The binder, a nanobody, covers a patch of helices and neighbouring loops on an ABM domain-containing protein from Gordonia amarae. The helices offer aromatic and aliphatic side chains with charged residues alongside, while the loops present prolines, small residues and exposed backbone.

Target sequence: MSPDLAVSAVQELAQLTIVPGSAGEFEAAFGKVLPALRSASGCLGAELLRSVDVPDTYVLRVDWARLEDHTEHFPASEAGQQVFEVLKSYCAGPPHVIHVATAGVNG

Starting nanobody: QVQLQESGGGLVQAGGSLRLSCAASGSIASFDEVGWYRQAPGKQRELVAAIVRGGRIAYANSVKGRFTISRDNAANTVYLQMNSLKPEDTAVYYCNVARWFNINDWKEYWGQGTQVTVSS

This is the structural model for those sequences.
């Protein structure tokens, strides 16, 4: 069942610090779980971005139909566990995560 | 709850060696990351060395080749062997252990720190 497009859609921005020297392995491993992430309930799109000016740093950008799709449903899902195992193996420290929506000033 | 106690810090001449130990009050085998961080006066705390899940080891570039992190799960202890010490290694060194309970739930514990001072 596809989630409804909700007016409360949010974007997850997760900054990831990867163990130095592991970027190639990380990208390969994350690529294998990315389809599962993109198919997760409430996921409207996902993209892994590599920092061009801070070494070993990535931003995972995910569009969610609702905040709880990321914060409550995803951690309990099989896709969430697959992504979790990759992050657990490669991240030095926890991701720094915020959830954003379009600010009113952008019109 | 896990408590961490660092030891082995002190004053040492440049070129010397120190071995830091971090004794945990409970099992460290269940933690996903163990590591050492340092903070010099007026600077931000920075990673020195870490062992992450799967045994991957990270070192800060400034200490690579001179420092070695290790762990002894039976003794619930994390070590940092510091060789060829330089004045710029002067800092408070902190032990850290961390565990993921789920993708959104990270818990970490810090020691109180041990001072390392490297004189020229």
């Amino acid at each position: 069942m596809s989630p409804d497009l909700a007016v409360s859609a949010v974007q997850e921005l997760a900054q990831l610090t990867i163990v130095p020297g592991s970027a190639g392995e990380f990208e390969a491993a994350f690529g294998k779980v990315l389809p599962a992430l993109r198919s997760a309930s409430g996921c409207l799109g996902a993209e892994l971005l590599r920092s061009v000016d801070v070494p070993d740093t990535y931003v995972l950008r995910v569009d969610w139909a609702r905040l709880e799709d990321h914060t409550e449903h995803f951690p309990a899902s099989e896709a969430g566990q697959q992504v979790f195992e990759v992050l657990k193996s490669y991240c030095a420290g926890p991701p720094h995560v915020i959830h954003v929506a379009t600010a009113g000033v952008n019109g | 709850q896990v408590q961490l106690q660092e030891s082995g810090g002190g004053l040492v001449q440049a070129g010397g060696s120190l071995r830091l130990s971090c004794a945990a009050s409970g099992s460290i085998a269940s933690f996903d990351e163990v590591g050492w961080y340092r903070q010099a006066p007026g600077k931000q705390r920075e990673l020195v060395a870490a062992i992450v899940r799967g045994g991957r080891i990270a070192y800060a570039n400034s200490v690579k080749g001179r420092f070695t992190i290790s762990r002894d799960n039976a003794a619930n202890t994390v070590y940092l062997q510091m060789n060829s010490l330089k004045p710029e290694d002067t800092a408070v060194y902190y032990c850290n252990v961390a565990r993921w309970f789920n993708i959104n739930d990270w818990k970490e514990y810090w020691g109180q720190g041990t001072q390392v001072t490297v004189s020229s």

Structures and effects on binding alike are computational predictions, not measurements. Numbering is sequential along each chain and follows no antibody scheme.

At the start, CDR3 lays W100 and I103 against the target helix carrying F84 and L87, and W106 against target G93 and P94. CDR2 covers target V19 and extends R53 and R56 to target E85 and E25. In CDR1, D32 pairs with target K88, and E33 hydrogen bonds to the backbone of target G93.

## Mutant 1

With I57E and Y59H in CDR2 and W100Y in CDR3, predicted affinity is about unchanged. Positions 57 and 59 only graze the target, before and after. The tyrosine keeps target F84 and K88 but loses L87 and P95. New contacts from binder N104 and W106 may offset this and the polar links lost by binder D32 and R56. The start remains the running best.

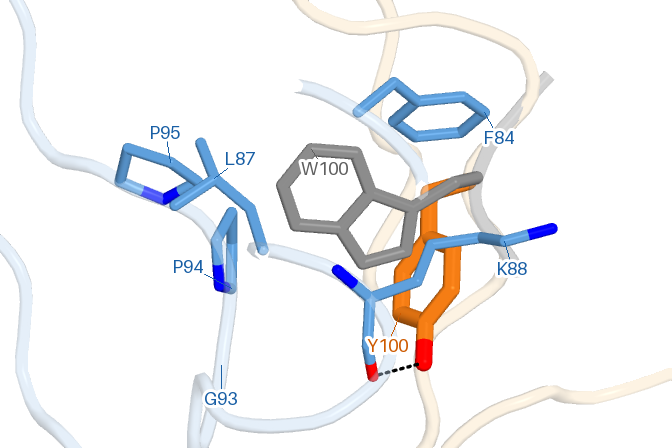
W100Y beside target F84, L87, K88 and P95, with the old side chain gray, the new one orange and target residues blue. Dashes in these pictures mark polar contacts in a single prediction; only those that persist from model to model count as bonds in the text.

## Mutant 2

W100Y alone also leaves predicted affinity level and is not kept. The smaller ring again gives up target L87 and P95, while binder W106 reaches target F84 and binder N104 adds contacts with target H70 and P75. The rest of CDR3 seems able to compensate.

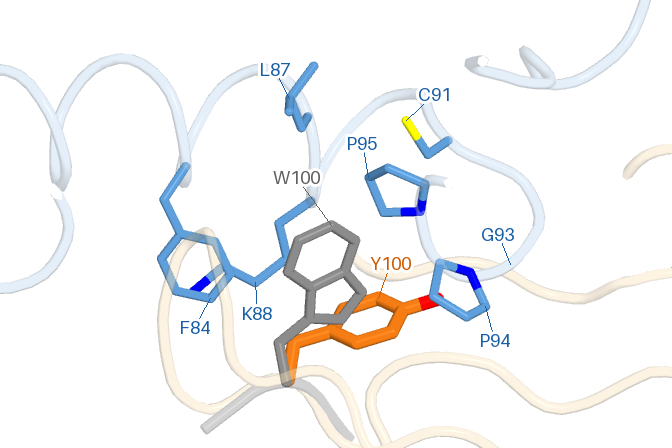
W100Y among target F84, L87, K88 and P95.

## Mutant 3

R53S in CDR2 increases predicted affinity and becomes the running best. The arginine forms a salt bridge with target E85 but also holds its positive charge near target K88. Serine still rests against that lysine, so relief from repulsion plausibly outweighs the lost bridge. Added contacts of binder V52 with target A92 and binder N104 with target H70 may contribute.

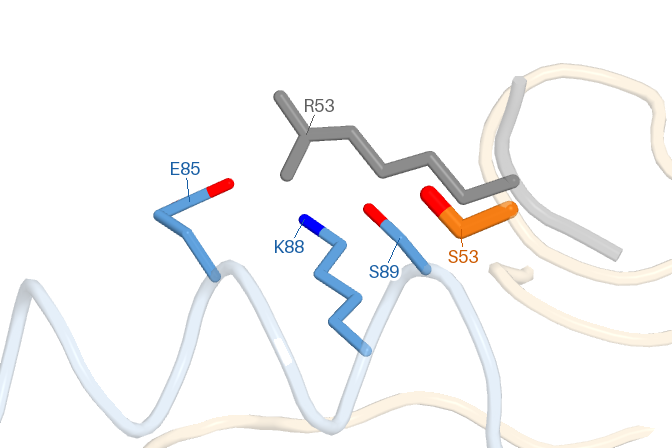
R53S next to target E85, K88 and S89.

## Mutant 4

After R56V in CDR2, predicted affinity decreases, so arginine stays. Its long side chain pairs with target E25, hydrogen bonds to target Y90 and the S89 backbone, and lies against the Y90 ring. Valine trades all of this for contact with target V19, and is probably too short and nonpolar for the site.

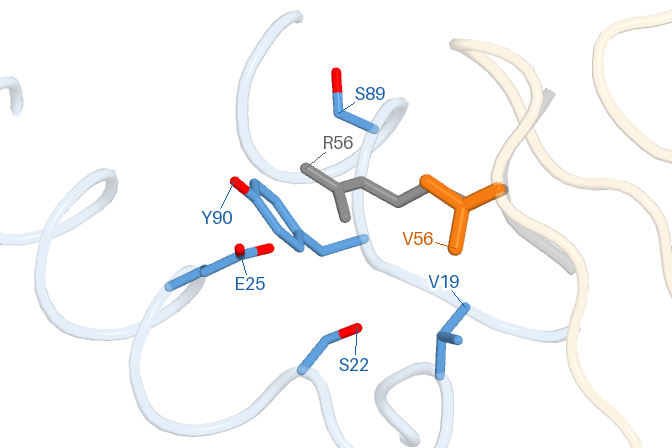
R56V with target V19, E25, S89 and Y90.

## Mutant 5

I103M in CDR3 makes no appreciable difference to predicted affinity and is set aside. Methionine retains target F74, V83 and F84 but leaves P75 and L87, and binder N104 loses some contact with target H70. This hydrophobic patch appears to accept either a branched or a flexible side chain.

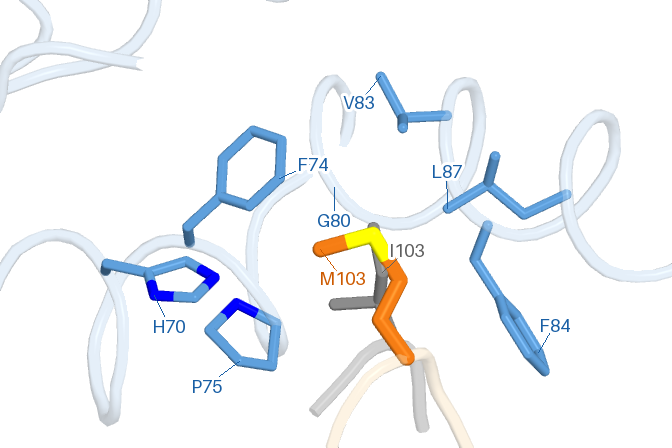
I103M facing target F74, P75, V83, F84 and L87.

## Mutant 6

V52L and G55D in CDR2 join I103M, and predicted affinity holds steady. Leucine keeps target V19 and exchanges A92 for Y90, position 55 has no stable target contact as either residue, and methionine sits much as before. None of the three is adopted here.

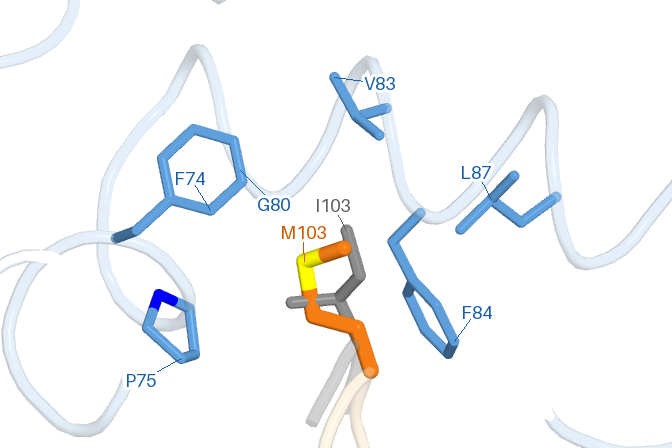
I103M near target F74, V83 and F84.

## Mutant 7

E33F in CDR1 increases predicted affinity by a large margin, giving a new running best. The glutamate's hydrogen bond to the backbone of target G93 gives way to a ring resting on target A92. Binder framework residue L47 now meets target V19 and P20, although binder D32 loses its salt bridge with target K88. A nonpolar ring probably suits this uncharged loop better than a carboxylate, which is costly to strip of water.

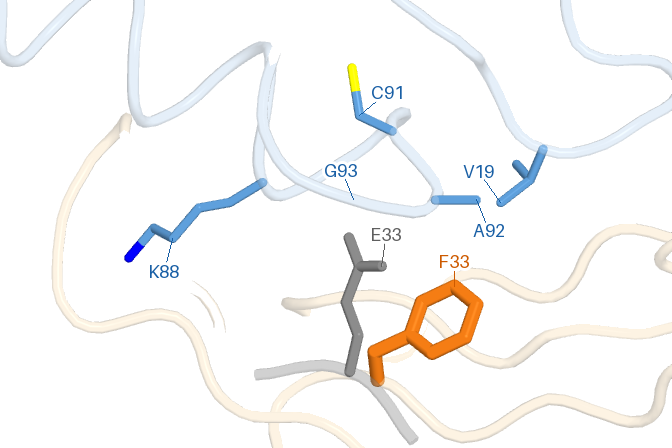
E33F beside target C91, A92 and G93.

## Mutant 8

With S53G, predicted affinity stays about the same, and serine is retained. Packing against target K88 is replaced by a hydrogen bond between the two backbones. Since glycine does as well, the earlier gain probably owes more to removing arginine than to adding a hydroxyl.

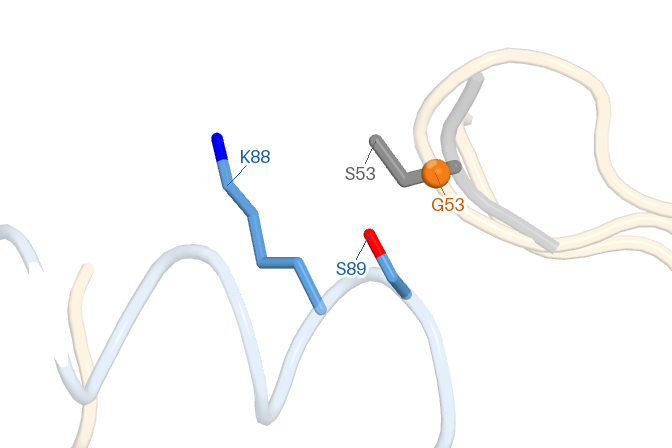
S53G alongside target K88 and S89.

## Mutant 9

F33H, S53I and Y59W together decrease predicted affinity sharply and are dropped. Histidine still touches target A92 and hydrogen bonds to the C91 backbone, isoleucine contacts target K88 and S89, and tryptophan only brushes target P20. Binder A60, W100 and W106 lose contacts with the target's loops. A more polar ring at 33 or extra bulk at 53 could be responsible, but this mutant cannot separate them.

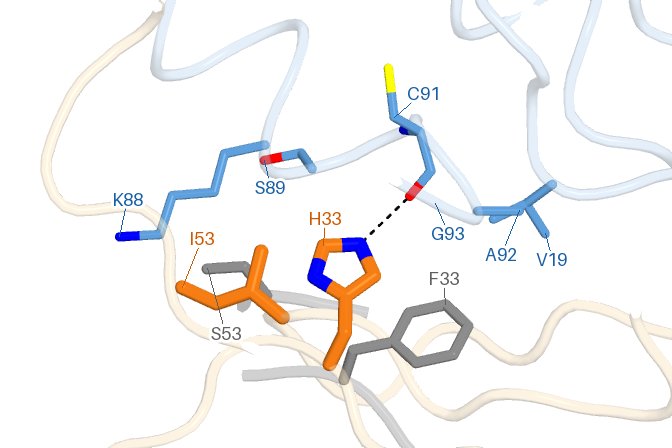
F33H and S53I with target K88, S89, C91 and A92.

## Mutant 10

R56K, I103M and N104Y increase predicted affinity, and all three enter the running best. Lysine keeps target S22 and Y90, loses the S89 backbone and forms a salt bridge with E25. Methionine lies on target F74, G80 and F84. Binder N104 by now only skims target P94, whereas tyrosine packs against target H70 and P75 and hydrogen bonds to both the side chain and backbone of H70. Those contacts make tyrosine a plausible contributor, though it is not tested alone.

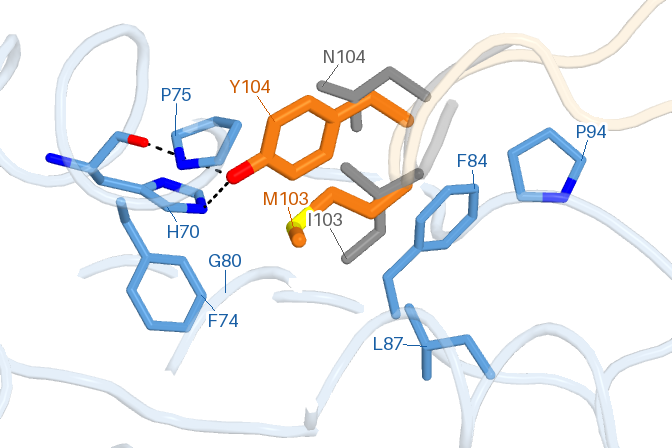
I103M and N104Y against target H70, F74, P75, G80 and F84.

## Mutant 11

K56H leaves predicted affinity essentially where it is, so lysine stays. Histidine preserves the hydrogen bond to target S22 and the packing against Y90, but not the salt bridge with E25. That charge pair seems dispensable while the other contacts hold.

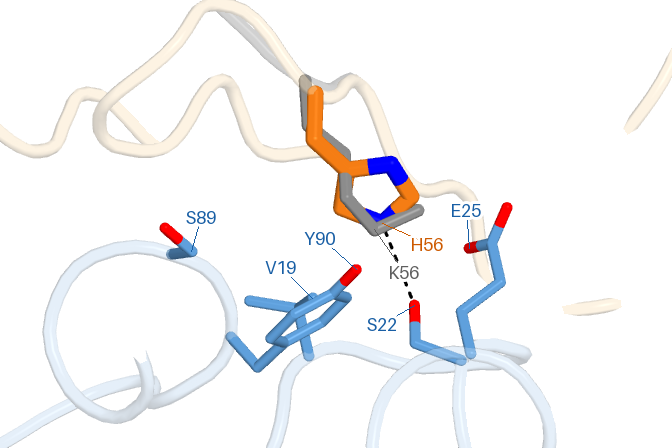
K56H near target S22, E25 and Y90.

## Mutant 12

F33V brings a large decrease in predicted affinity and is rejected. Valine hardly reaches target C91 and A92. Binder L47 also loses target V19, binder V52 loses target S89, and binder S53 loses a backbone hydrogen bond with target K88. Hydrophobicity alone appears insufficient at 33, where the ring's size may help seat the surrounding interface.

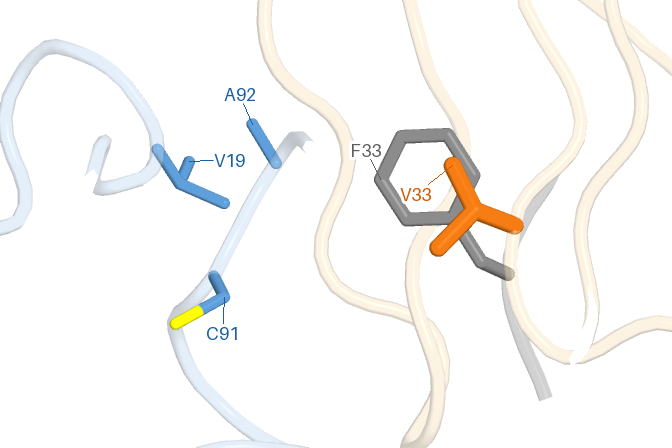
F33V with target V19, C91 and A92.

## Mutant 13

Combining F31M in CDR1, K56H in CDR2 and D105T in CDR3 has little effect on predicted affinity. Position 31 makes no lasting target contact, and 105 stays at the fringe of target P94. Histidine again holds target S22 and Y90 without E25. The running best stands.

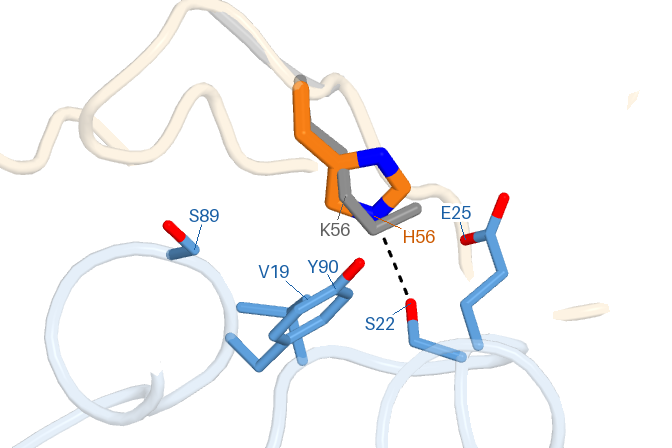
K56H facing target S22, E25 and Y90.

## Mutant 14

On its own, D105T is neutral for predicted affinity and is not carried forward. Aspartate and threonine both merely graze target P94, which suggests that the charge here matters little.

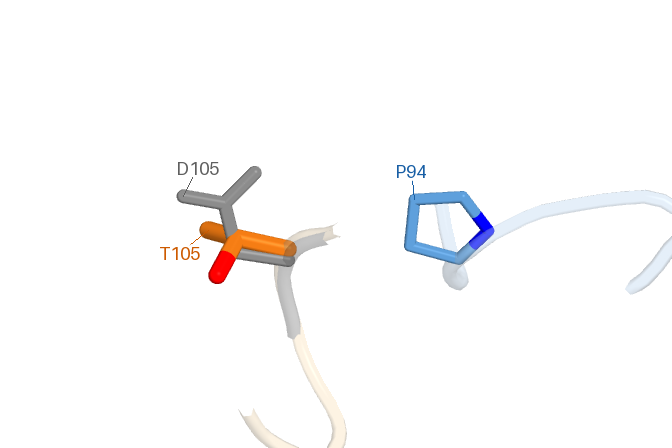
D105T beside target P94.

## Mutant 15

V52L, K56H and I57R, all in CDR2, produce no clear shift in predicted affinity and are not kept. Leucine adds target Y90 to the V19 and S89 contacts, histidine forgoes target E25, and position 57 has no consistent partner. The extra packing brings no evident benefit.

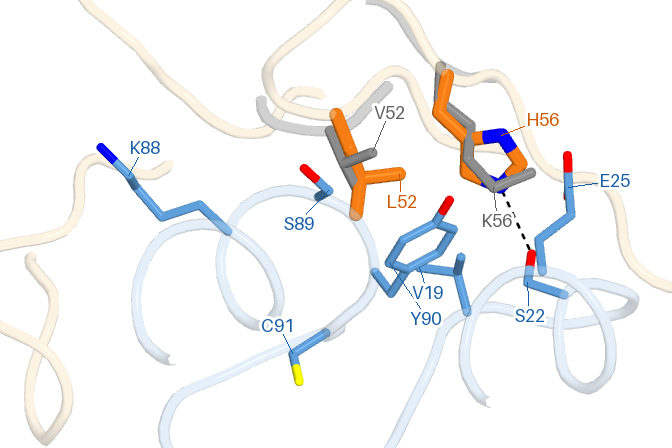
K56H and V52L among target V19, S22, E25, S89 and Y90.

## Mutant 16

With F33Y, M103F and Y104L, predicted affinity decreases steeply, and the running best is unchanged. Tyrosine 33 hydrogen bonds to the backbone of target A92, but binder L47 comes away from target V19 and P20. Phenylalanine 103 adds target V83 and L87. Leucine 104 touches target H70, T71 and V97 but loses the hydrogen bonds to H70. Added polarity at 33, crowding at 103 or the lost bonds at 104 could each explain the result.

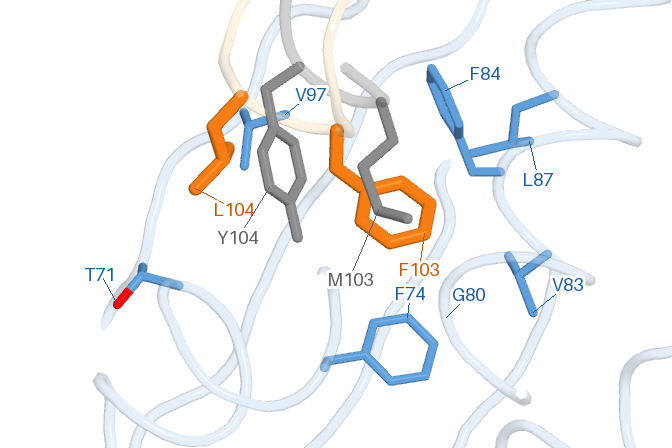
M103F and Y104L with target T71, F74, V83, F84, L87 and V97.

## Mutant 17

D105M keeps predicted affinity flat, and aspartate remains. Even this longer, nonpolar side chain makes only glancing contact with target P94, consistent with a position at the rim of the interface.

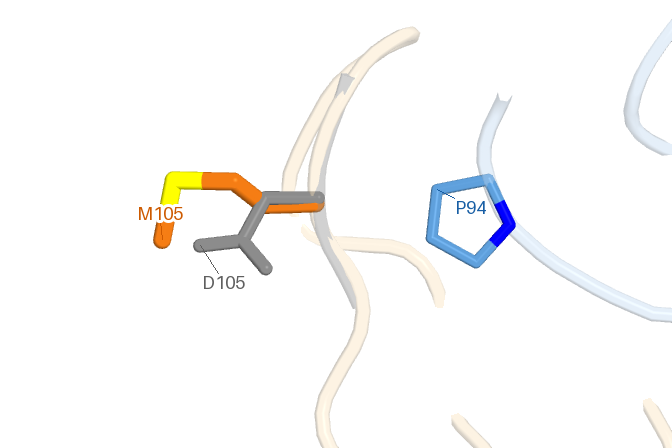
D105M next to target P94.

## Mutant 18

The reversion K56R gives about the same predicted affinity, so lysine is retained. Arginine matches its contacts with target S22, E25 and Y90 and adds a hydrogen bond to the S89 backbone. This tie suggests that the gain in mutant 10 comes from the CDR3 replacements.

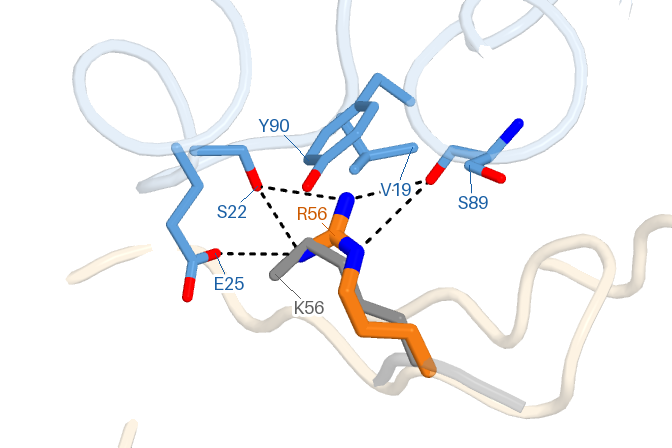
K56R alongside target S22, E25, S89 and Y90.

## Mutant 19

V52L, G55D and K56R leave predicted affinity much the same and are not adopted. Leucine again adds target Y90, aspartate finds no steady partner, and arginine holds target E25 and Y90 without the bond to S22. These CDR2 positions appear to tolerate modest variation.

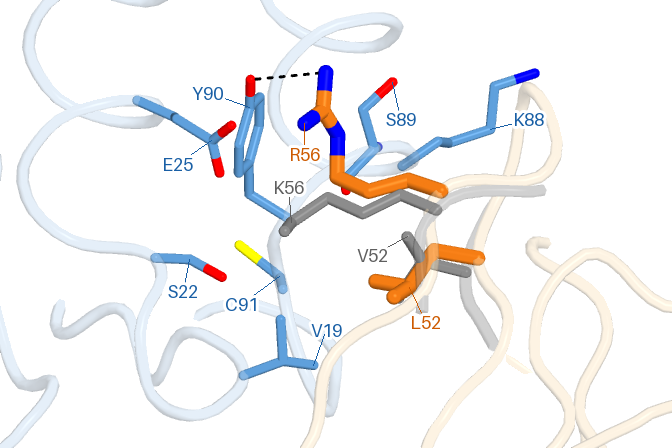
K56R and V52L near target V19, S22, E25 and Y90.

## The overall best

The best design is mutant 10, which carries E33F, R53S, R56K, I103M and N104Y. Its predicted affinity is far higher than that of the start, and its interface is modelled with confidence.

Final nanobody: QVQLQESGGGLVQAGGSLRLSCAASGSIASFDFVGWYRQAPGKQRELVAAIVSGGKIAYANSVKGRFTISRDNAANTVYLQMNSLKPEDTAVYYCNVARWFNMYDWKEYWGQGTQVTVSS

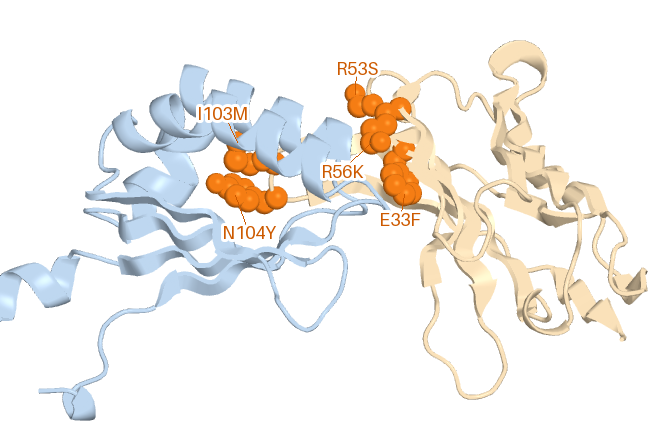
The whole final complex, with the target pale blue, the binder pale orange and side chains that differ from the start as orange spheres.

## What this target wants

The predictions most strongly favor phenylalanine at binder position 33, over target A92. In CDR2 they favor a small, uncharged residue at 53 beside target K88, and a side chain at 56 that can lie against target Y90 while making polar contacts, with lysine, arginine and histidine about equal. Binder L47, V52 and A58 give nonpolar cover to the loop carrying target V19 and P20.

In CDR3, the modelled interface rests on tryptophan or tyrosine at 100 and isoleucine or methionine at 103, both against target F84, with binder W106 along target A92 to P94. Tyrosine at 104, hydrogen bonded to target H70, appears favorable, although the evidence comes from combined replacements.

The predictions argue against glutamate or valine at 33, arginine at 53 and valine at 56. Histidine and tyrosine at 33 also warrant caution, since each appears only in a combination with much lower predicted affinity. Replacements at binder positions 31, 55, 57 and 105, which scarcely meet the target, bring no predicted gain.